Side-chain swaps in a nanobody designed against a bacterial URI-domain protein

The target was a putative bacterial endonuclease containing a URI domain, and the sequence used may represent only one domain of the protein.

Target sequence: MWYVYILRSVDFPDQEYTGSTADLKQRFAAHNAGKSTHTAKFAPWDLLWYCAFPDKHKALEFETYLKSHSGRAFASKRLVQPKLDPGSPASRQIDSE

Starting nanobody sequence: EVQLVESGGGVVQPGGSLRLSCAASGFTFSDYIMYWYRQAAGIERELIAAISFDGSTRYVDSVKGRFTISRDNSENTMYLQMNSLRAEDTGLYYCATMDVLRIFGSRIYWGQGTLVTVSS

Here is the predicted structure of the unmutated complex.
Amino acid sequence: MWYVYILRSVDFPDQEYTGSTADLKQRFAAHNAGKSTHTAKFAPWDLLWYCAFPDKHKALEFETYLKSHSGRAFASKRLVQPKLDPGSPASRQIDSE
Amino acid sequence: EVQLVESGGGVVQPGGSLRLSCAASGFTFSDYIMYWYRQAAGIERELIAAISFDGSTRYVDSVKGRFTISRDNSENTMYLQMNSLRAEDTGLYYCATMDVLRIFGSRIYWGQGTLVTVSS
């Protein structure tokens, strides 16, 4: 299985990162340990969304799409959580600590 | 329930050393990434060190070479060895952890903090 995923920085909520991997758990852990130069600055990261493809080529195509202007608009509208979590008052306080 | 309890803070002179501990409970410690944050008065807290499942470590430049993060999975405890302490290291030190297996929302668990004061 190949995974495509979207991260949002816990400490910098306007920073999002899109990637793909064969091992989501290991890759998510690597981002949060600061092992990737592109994502280390804004660690730790929250996993907002992911999907799985049996086919690597399809996962890479979808990653490329999500990084495009139209793909970012699609992800913002359809894939990631709204700014306010419905039904959880505690979640409303996450960004402020 | 997840609990993180820091200890080992105190008052120390510049150039001195302290060792902080973070005792963890309520989760499978060896599966979690552990973090040290610090917060100086009037400033947002900042991540200063991280240690992953495999023991690999990361530090911000301001502490690299002076601070060492470590973990003991048999004791469910993370440590921060702080050497060559400076006045700018003064602040409240928090341990934190993240549930990397959770797929909903940001979930960072925080300790209460331990105060480190570096003064002559």

The site on the target comprised a helical face (L24, K25, F28, A29, N32, A33), a strand (W45 to Y50) and nearby loops (V10, D11, G34, K35, A40, A43, P44). Both chains are numbered sequentially, without an antibody numbering scheme. Every structure and binding outcome described here was predicted by computer, and none was measured.

A script chose the swaps, and each mutant was compared with the parent sequence, meaning the best design up to that point. The starting nanobody could not be placed on the target with confidence.

The first mutant, R58N+I103L, outperformed the starting design in silico and became the parent sequence. A defined complex emerged, with L103 in CDR3 lying against target L24, K25, F28 and L47, a largely nonpolar patch well suited to leucine. N58 in CDR2 only grazed target A33, G34 and A40. The leucine made the more substantial contact, although either swap could have produced the gain.

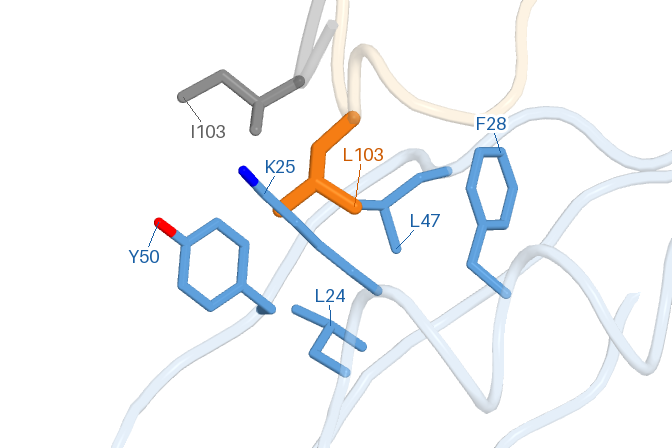
I103L beside target L24, K25, F28, L47 and Y50, with the old side chain in gray, the new one in orange and target residues in blue. Only one of the repeated predictions is pictured each time, with dashes for its possible hydrogen bonds; the discussion ignores those that don't recur across predictions.

Y35S+S56W+M98Y+V100I ranked far lower and had no reliable placement. In the parent sequence, Y35 of CDR1 hydrogen-bonded to the backbone of target N32, and V100 of CDR3 rested on target F28, A29 and N32, while S56 (CDR2) and M98 (CDR3) made only light contacts. Losing the tyrosine's reach, or crowding the interface with three larger side chains, could explain the drop.

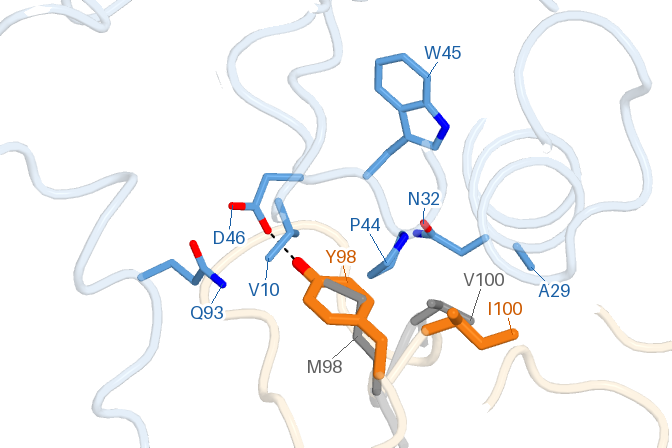
M98Y and V100I with target V10, A29, N32, P44, W45 and D46.

D31E+M98K was computed to be favorable and was carried forward. Binder position 31, in CDR1, had no consistent target contact before or after. Whereas M98 had brushed target V10, N32, W45 and D46, K98 lay against N32 and formed a salt bridge with D46. Pairing a positive charge with that carboxylate was the likelier source of the improvement.

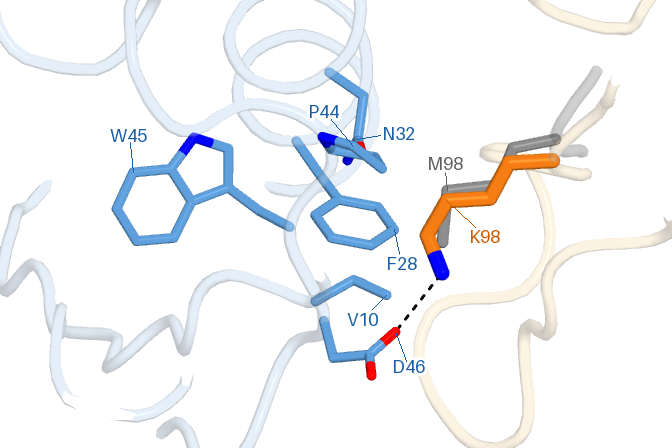
M98K among target V10, F28, N32, P44, W45 and D46.

S52A+N58R+L103I+I108L, which reversed both of the first mutant's swaps, underperformed in silico. The CDR2 positions 52 and 58 kept their faint contacts, I103 met the same patch as leucine, and L108 in CDR3 still covered target V10 and P44. Binder K98 even gained a hydrogen bond to the backbone of target W45, so the contacts did not explain the decline.

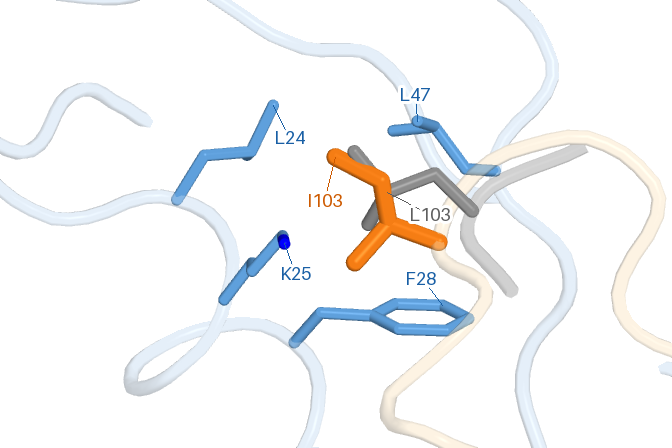
L103I against target L24, K25, F28 and L47.

The CDR3 mutant L101W+L103Q+R107K+I108Y was computed to be strongly unfavorable, and its position on the target became uncertain. Binder L101 had only skimmed target K25, and R107 had lacked a steady partner. Glutamine at 103 would bring a polar amide to the nonpolar patch, and the aromatic rings would add bulk near target K25, V10 and P44. Either effect might have been responsible.

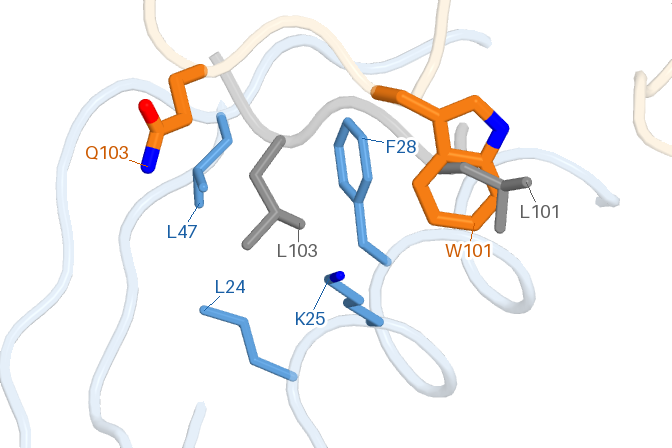
L103Q and L101W overlaid on the parent pose, with target L24, K25, F28 and L47.

Y35E+L101I ranked far below the parent sequence and gave no dependable complex. The swap at 101 was conservative and affected a marginal contact with target K25. Glutamate at 35 seemed the more probable cause, since a carboxylate is shorter than tyrosine and cannot stand in for its hydroxyl as a hydrogen-bond donor near target N32.

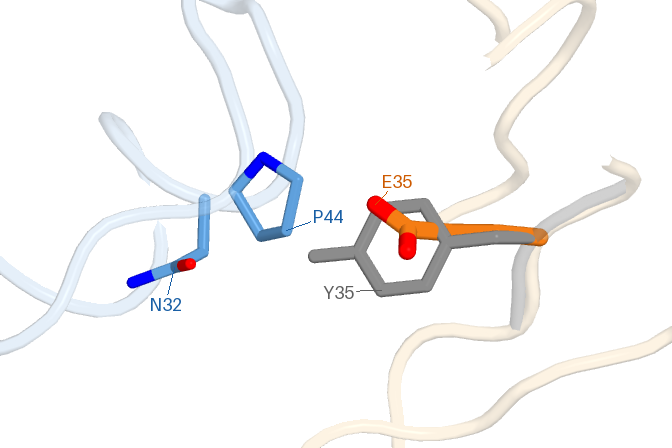
Y35E overlaid on the parent pose, with target N32 and P44.

In CDR2, S56W+N58Y underperformed by a wide margin in silico. The small polar originals had lightly touched the target, S56 at K35 and N58 at A33, G34 and A40. With two aromatic replacements no clear binding mode was predicted, perhaps because this edge of the site had little room for them.

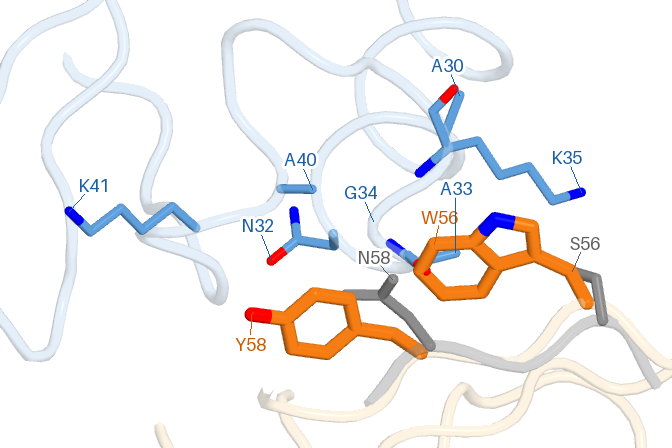
S56W and N58Y overlaid on the parent pose, near target A33, G34, K35 and A40.

K98H+R107T ranked lower. Binder position 107 remained without a steady contact, while H98 hydrogen-bonded to target N32, D46 and the backbone of W45. The salt bridge to D46 was gone, however, which suggested that hydrogen bonds from a mostly neutral histidine did not make up for the lysine's charge.

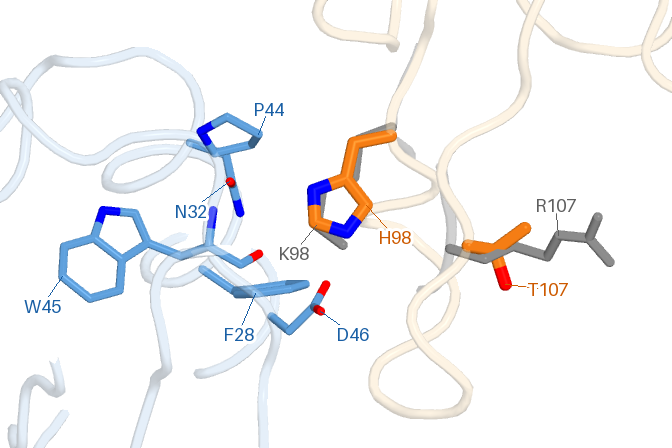
K98H and R107T with target F28, N32, P44, W45 and D46, the parent binder overlaid on the mutant pose.

F104I+I108L ranked higher and became the parent sequence. In CDR3, I104 retained the phenylalanine's contacts with target L47 and Y50 but gave up W49, and L108 kept target P44 but not V10. Elsewhere, binder N58 and K98 gained hydrogen bonds to the backbones of target G34 and W45, respectively, and binder S106 settled against target F28. A smaller residue at 104 may have let the nanobody seat better, though that swap was not tested alone.

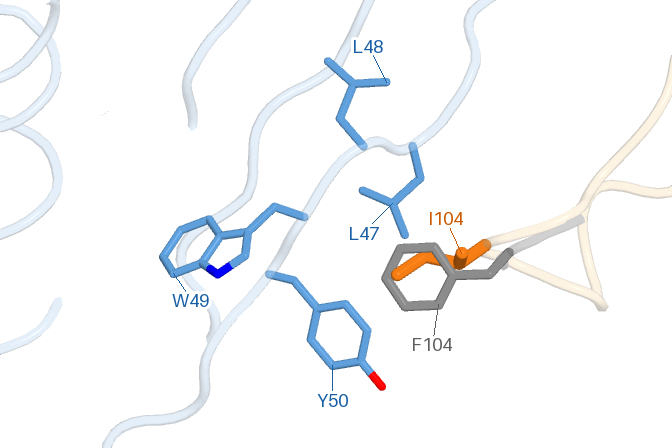
F104I beside target L47, L48, W49 and Y50.

Y35F+S52T was computed to be highly unfavorable, leaving no trustworthy pose. Phenylalanine preserved the ring that had lain against target N32 and P44 but lacked the hydroxyl for bonding to the N32 backbone. That pointed to the hydroxyl as important, although threonine at 52 also added a methyl group close to target A33 and K35.

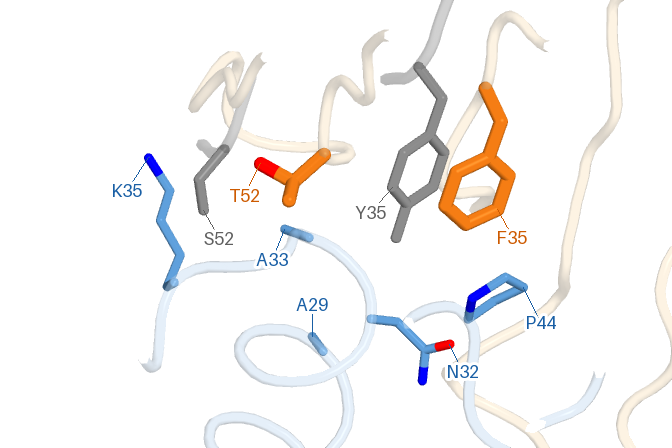
Y35F and S52T with target A29, N32, A33, K35 and P44.

With N58L+L103K, the design ranked far lower and could no longer be placed reliably. A leucine side chain could not reproduce the hydrogen bond from binder N58 to the backbone of target G34. Lysine at 103 would put a charge against target L24, F28 and L47, next to the like-charged K25. Both swaps plausibly mismatched their surroundings.

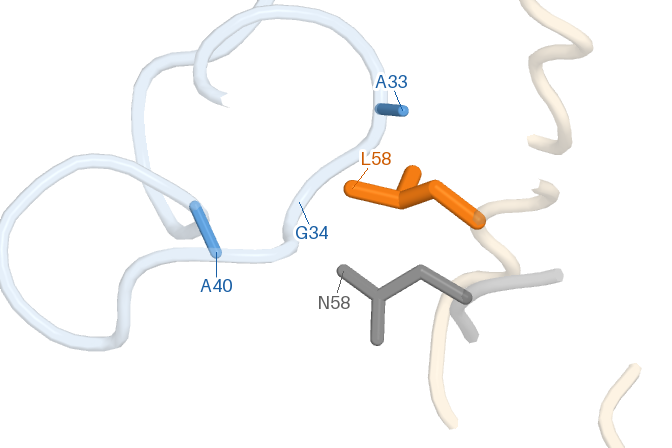
N58L near target A33, G34 and A40.

Y32N+I33V+S52G+F53L outperformed the parent sequence in silico and replaced it. In CDR1, binder position 32 still had no steady contact, and V33 held target N32 and A33 while releasing A29. In CDR2, G52 grazed only target A33, and L53 lost the phenylalanine's contact with A29. Binder Y35 gained a further hydrogen bond to target N32, and binder S56 and L101 now pressed against target K35 and K25, respectively, although the hydrogen bonds from S56 to K35 and from N58 to target G34 disappeared. All four swaps reduced side-chain size, which may have allowed a closer fit to the helix.

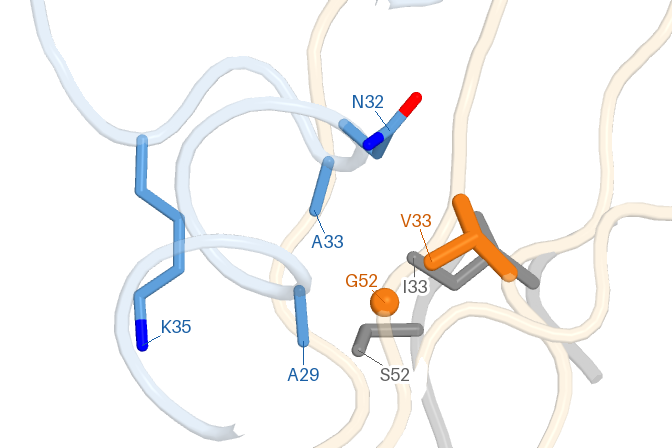
I33V and S52G with target A29, N32, A33 and K35.

The binder swaps N32R+K98R were computed to be very unfavorable, with no well-defined complex. Position 32 had made no lasting contact, whereas K98 had touched target N32, bonded to the W45 backbone and paired with D46. Arginine kept the charge, so its broader head group may have fitted that spot poorly, but an effect of R32 could not be excluded.

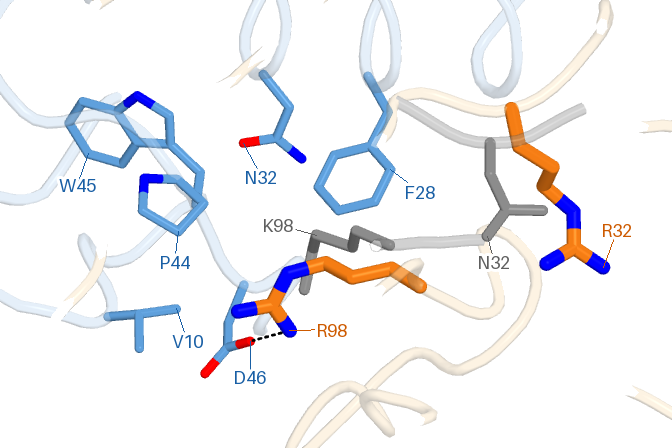
Binder K98R and N32R with target V10, F28, N32, P44, W45 and D46.

D54S+L101F+S106D+L108F greatly underperformed in silico, and its pose was unresolved. It removed the CDR2 carboxylate that had formed a salt bridge with target K35 and introduced another where S106 had met target F28. It also put rings in place of the leucines lying on target K25 and on V10 and P44. These possible costs could not be separated.

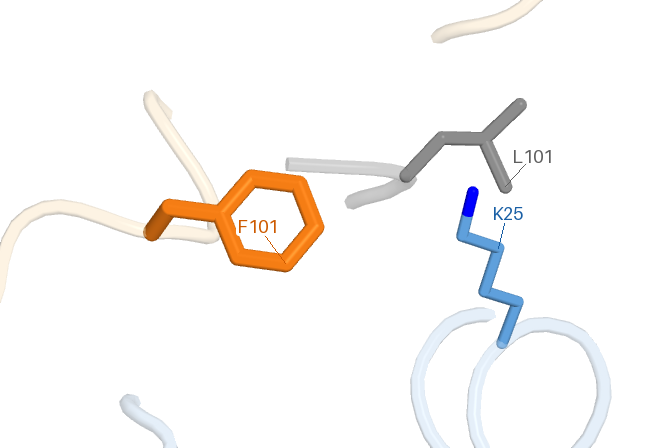
L101F overlaid on the parent pose, beside target K25.

Y35R+S106R ranked far lower and lacked a credible placement. Binder Y35 had hydrogen-bonded to target N32 and leaned on P44, and the small S106 had sat against target F28. Long, charged side chains probably suited one or both of these close contacts poorly.

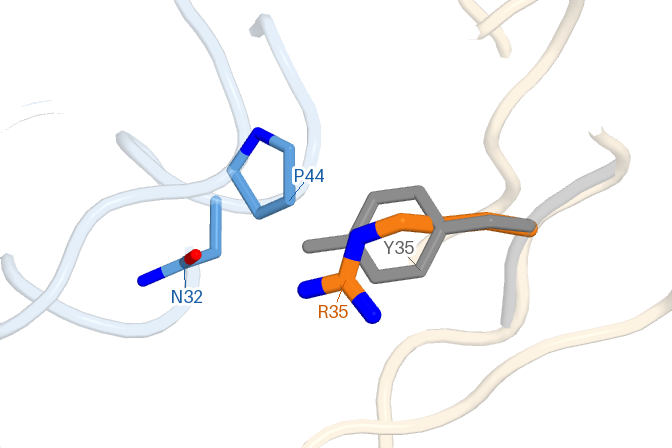
Y35R overlaid on the parent pose, with target N32 and P44.

N58H+L103I was computed to be strongly unfavorable, though a complex was still predicted. H58 kept target G34 and added A40, while I103 exchanged target F28 for Y50. Neighboring contacts also lapsed: binder K98 lost its bond to the target W45 backbone, L101 left target K25, and I104 left target L47. Isoleucine branches nearer the backbone than leucine and may have shifted CDR3, but L103I was again not isolated.

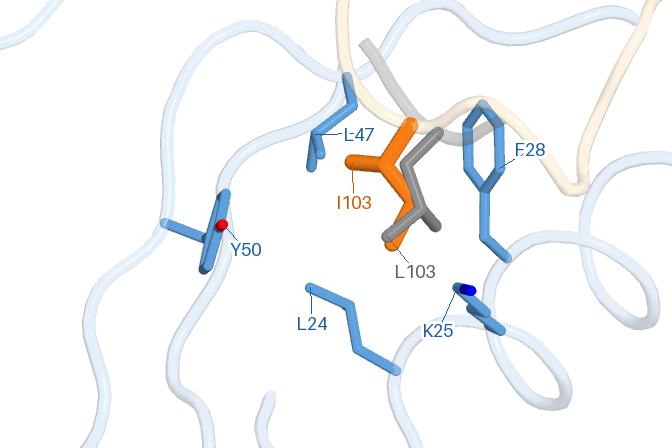
L103I with target L24, K25, F28, L47 and Y50.

Y35R+A50V+N58S+I104M fell far below the parent sequence in rank, and no convincing pose remained. Replacing the tyrosine that bonded to target N32 was a likely cause. The mutant also enlarged A50 in CDR2 beside target N32 and A33, shortened the residue on target G34, and put a more flexible side chain where I104 had met target L47 and Y50.

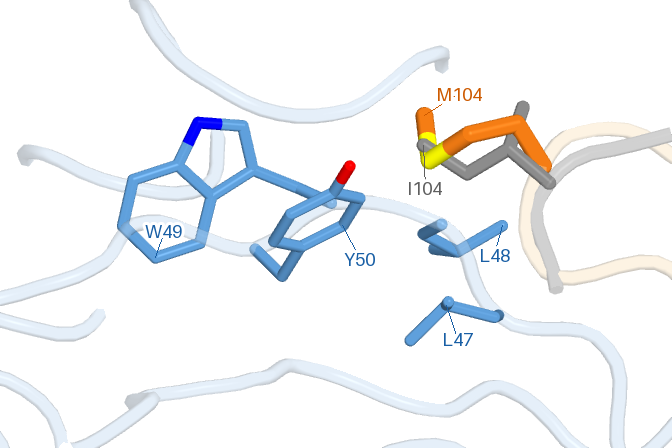
I104M beside target L47, L48, W49 and Y50.

Y35W+S56V underperformed heavily in silico. W35 still bonded to the backbone of target N32 and touched P44, but lacked the tyrosine's additional hydrogen bond to N32, while V56 stayed on target K35. Binder K98 lost its contacts with target N32 and the W45 backbone, and the packing of framework Y37 moved from target D11 to P44. The larger ring may have displaced these neighbors, at a cost that new contacts from binder V33 and L53 to target A29 did not offset.

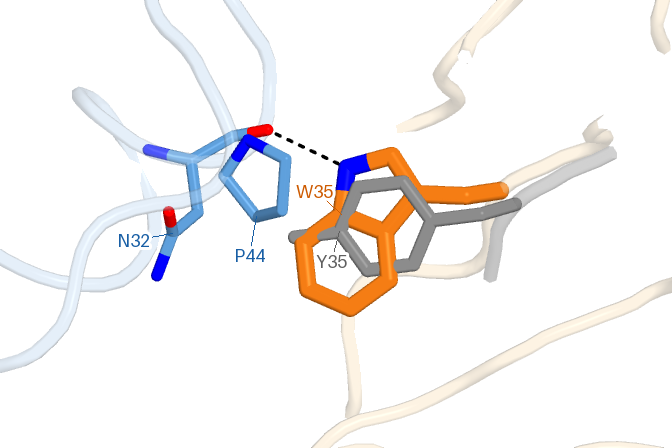
Y35W with target N32 and P44.

The best design overall was the parent sequence established by Y32N+I33V+S52G+F53L. It carried D31E+Y32N+I33V+S52G+F53L+R58N+M98K+I103L+F104I+I108L relative to the start, ranked far higher, and had a confidently predicted interface.

Final nanobody sequence: EVQLVESGGGVVQPGGSLRLSCAASGFTFSENVMYWYRQAAGIERELIAAIGLDGSTNYVDSVKGRFTISRDNSENTMYLQMNSLRAEDTGLYYCATKDVLRLIGSRLYWGQGTLVTVSS

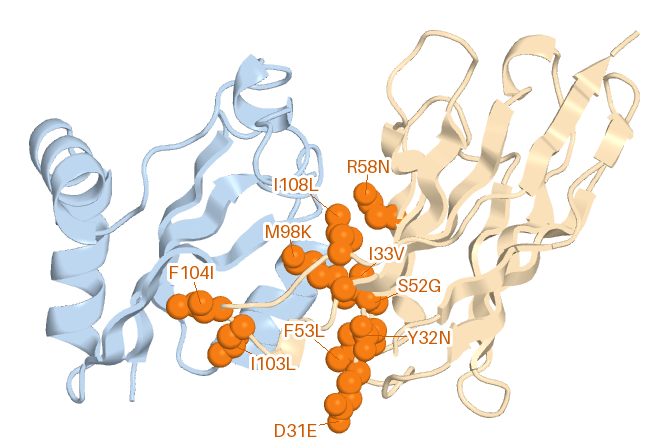
The whole final complex, with the target in pale blue, the binder in pale orange and side chains that differ from the start as orange spheres.

Taken together, the predictions favored a binder that combined a few well-placed polar groups with medium-sized aliphatic side chains, although no swap was tested singly. The polar center consisted of tyrosine at binder position 35, hydrogen-bonded to target N32, and lysine at 98, reaching target D46 and the W45 backbone. Binder D54 added a salt bridge to target K35, and framework Y37 a hydrogen bond to target D11. The nonpolar contacts came mainly from CDR3, with leucine at 103 on target L24, K25, F28 and L47, valine at 100 on the helix, isoleucine at 104 on target L47 and Y50, and leucine at 108 on target V10 and P44. Compact residues were favored at binder positions 33, 52, 56 and 58, facing the end of the helix and the following loop, and at 106 beside target F28.

The predictions disfavored every mutant that replaced binder Y35, even with another aromatic residue. They also argued against histidine or arginine at 98, polar, charged or beta-branched residues at 103, a charge at 106, and large rings at 56, 58, 101 or 108.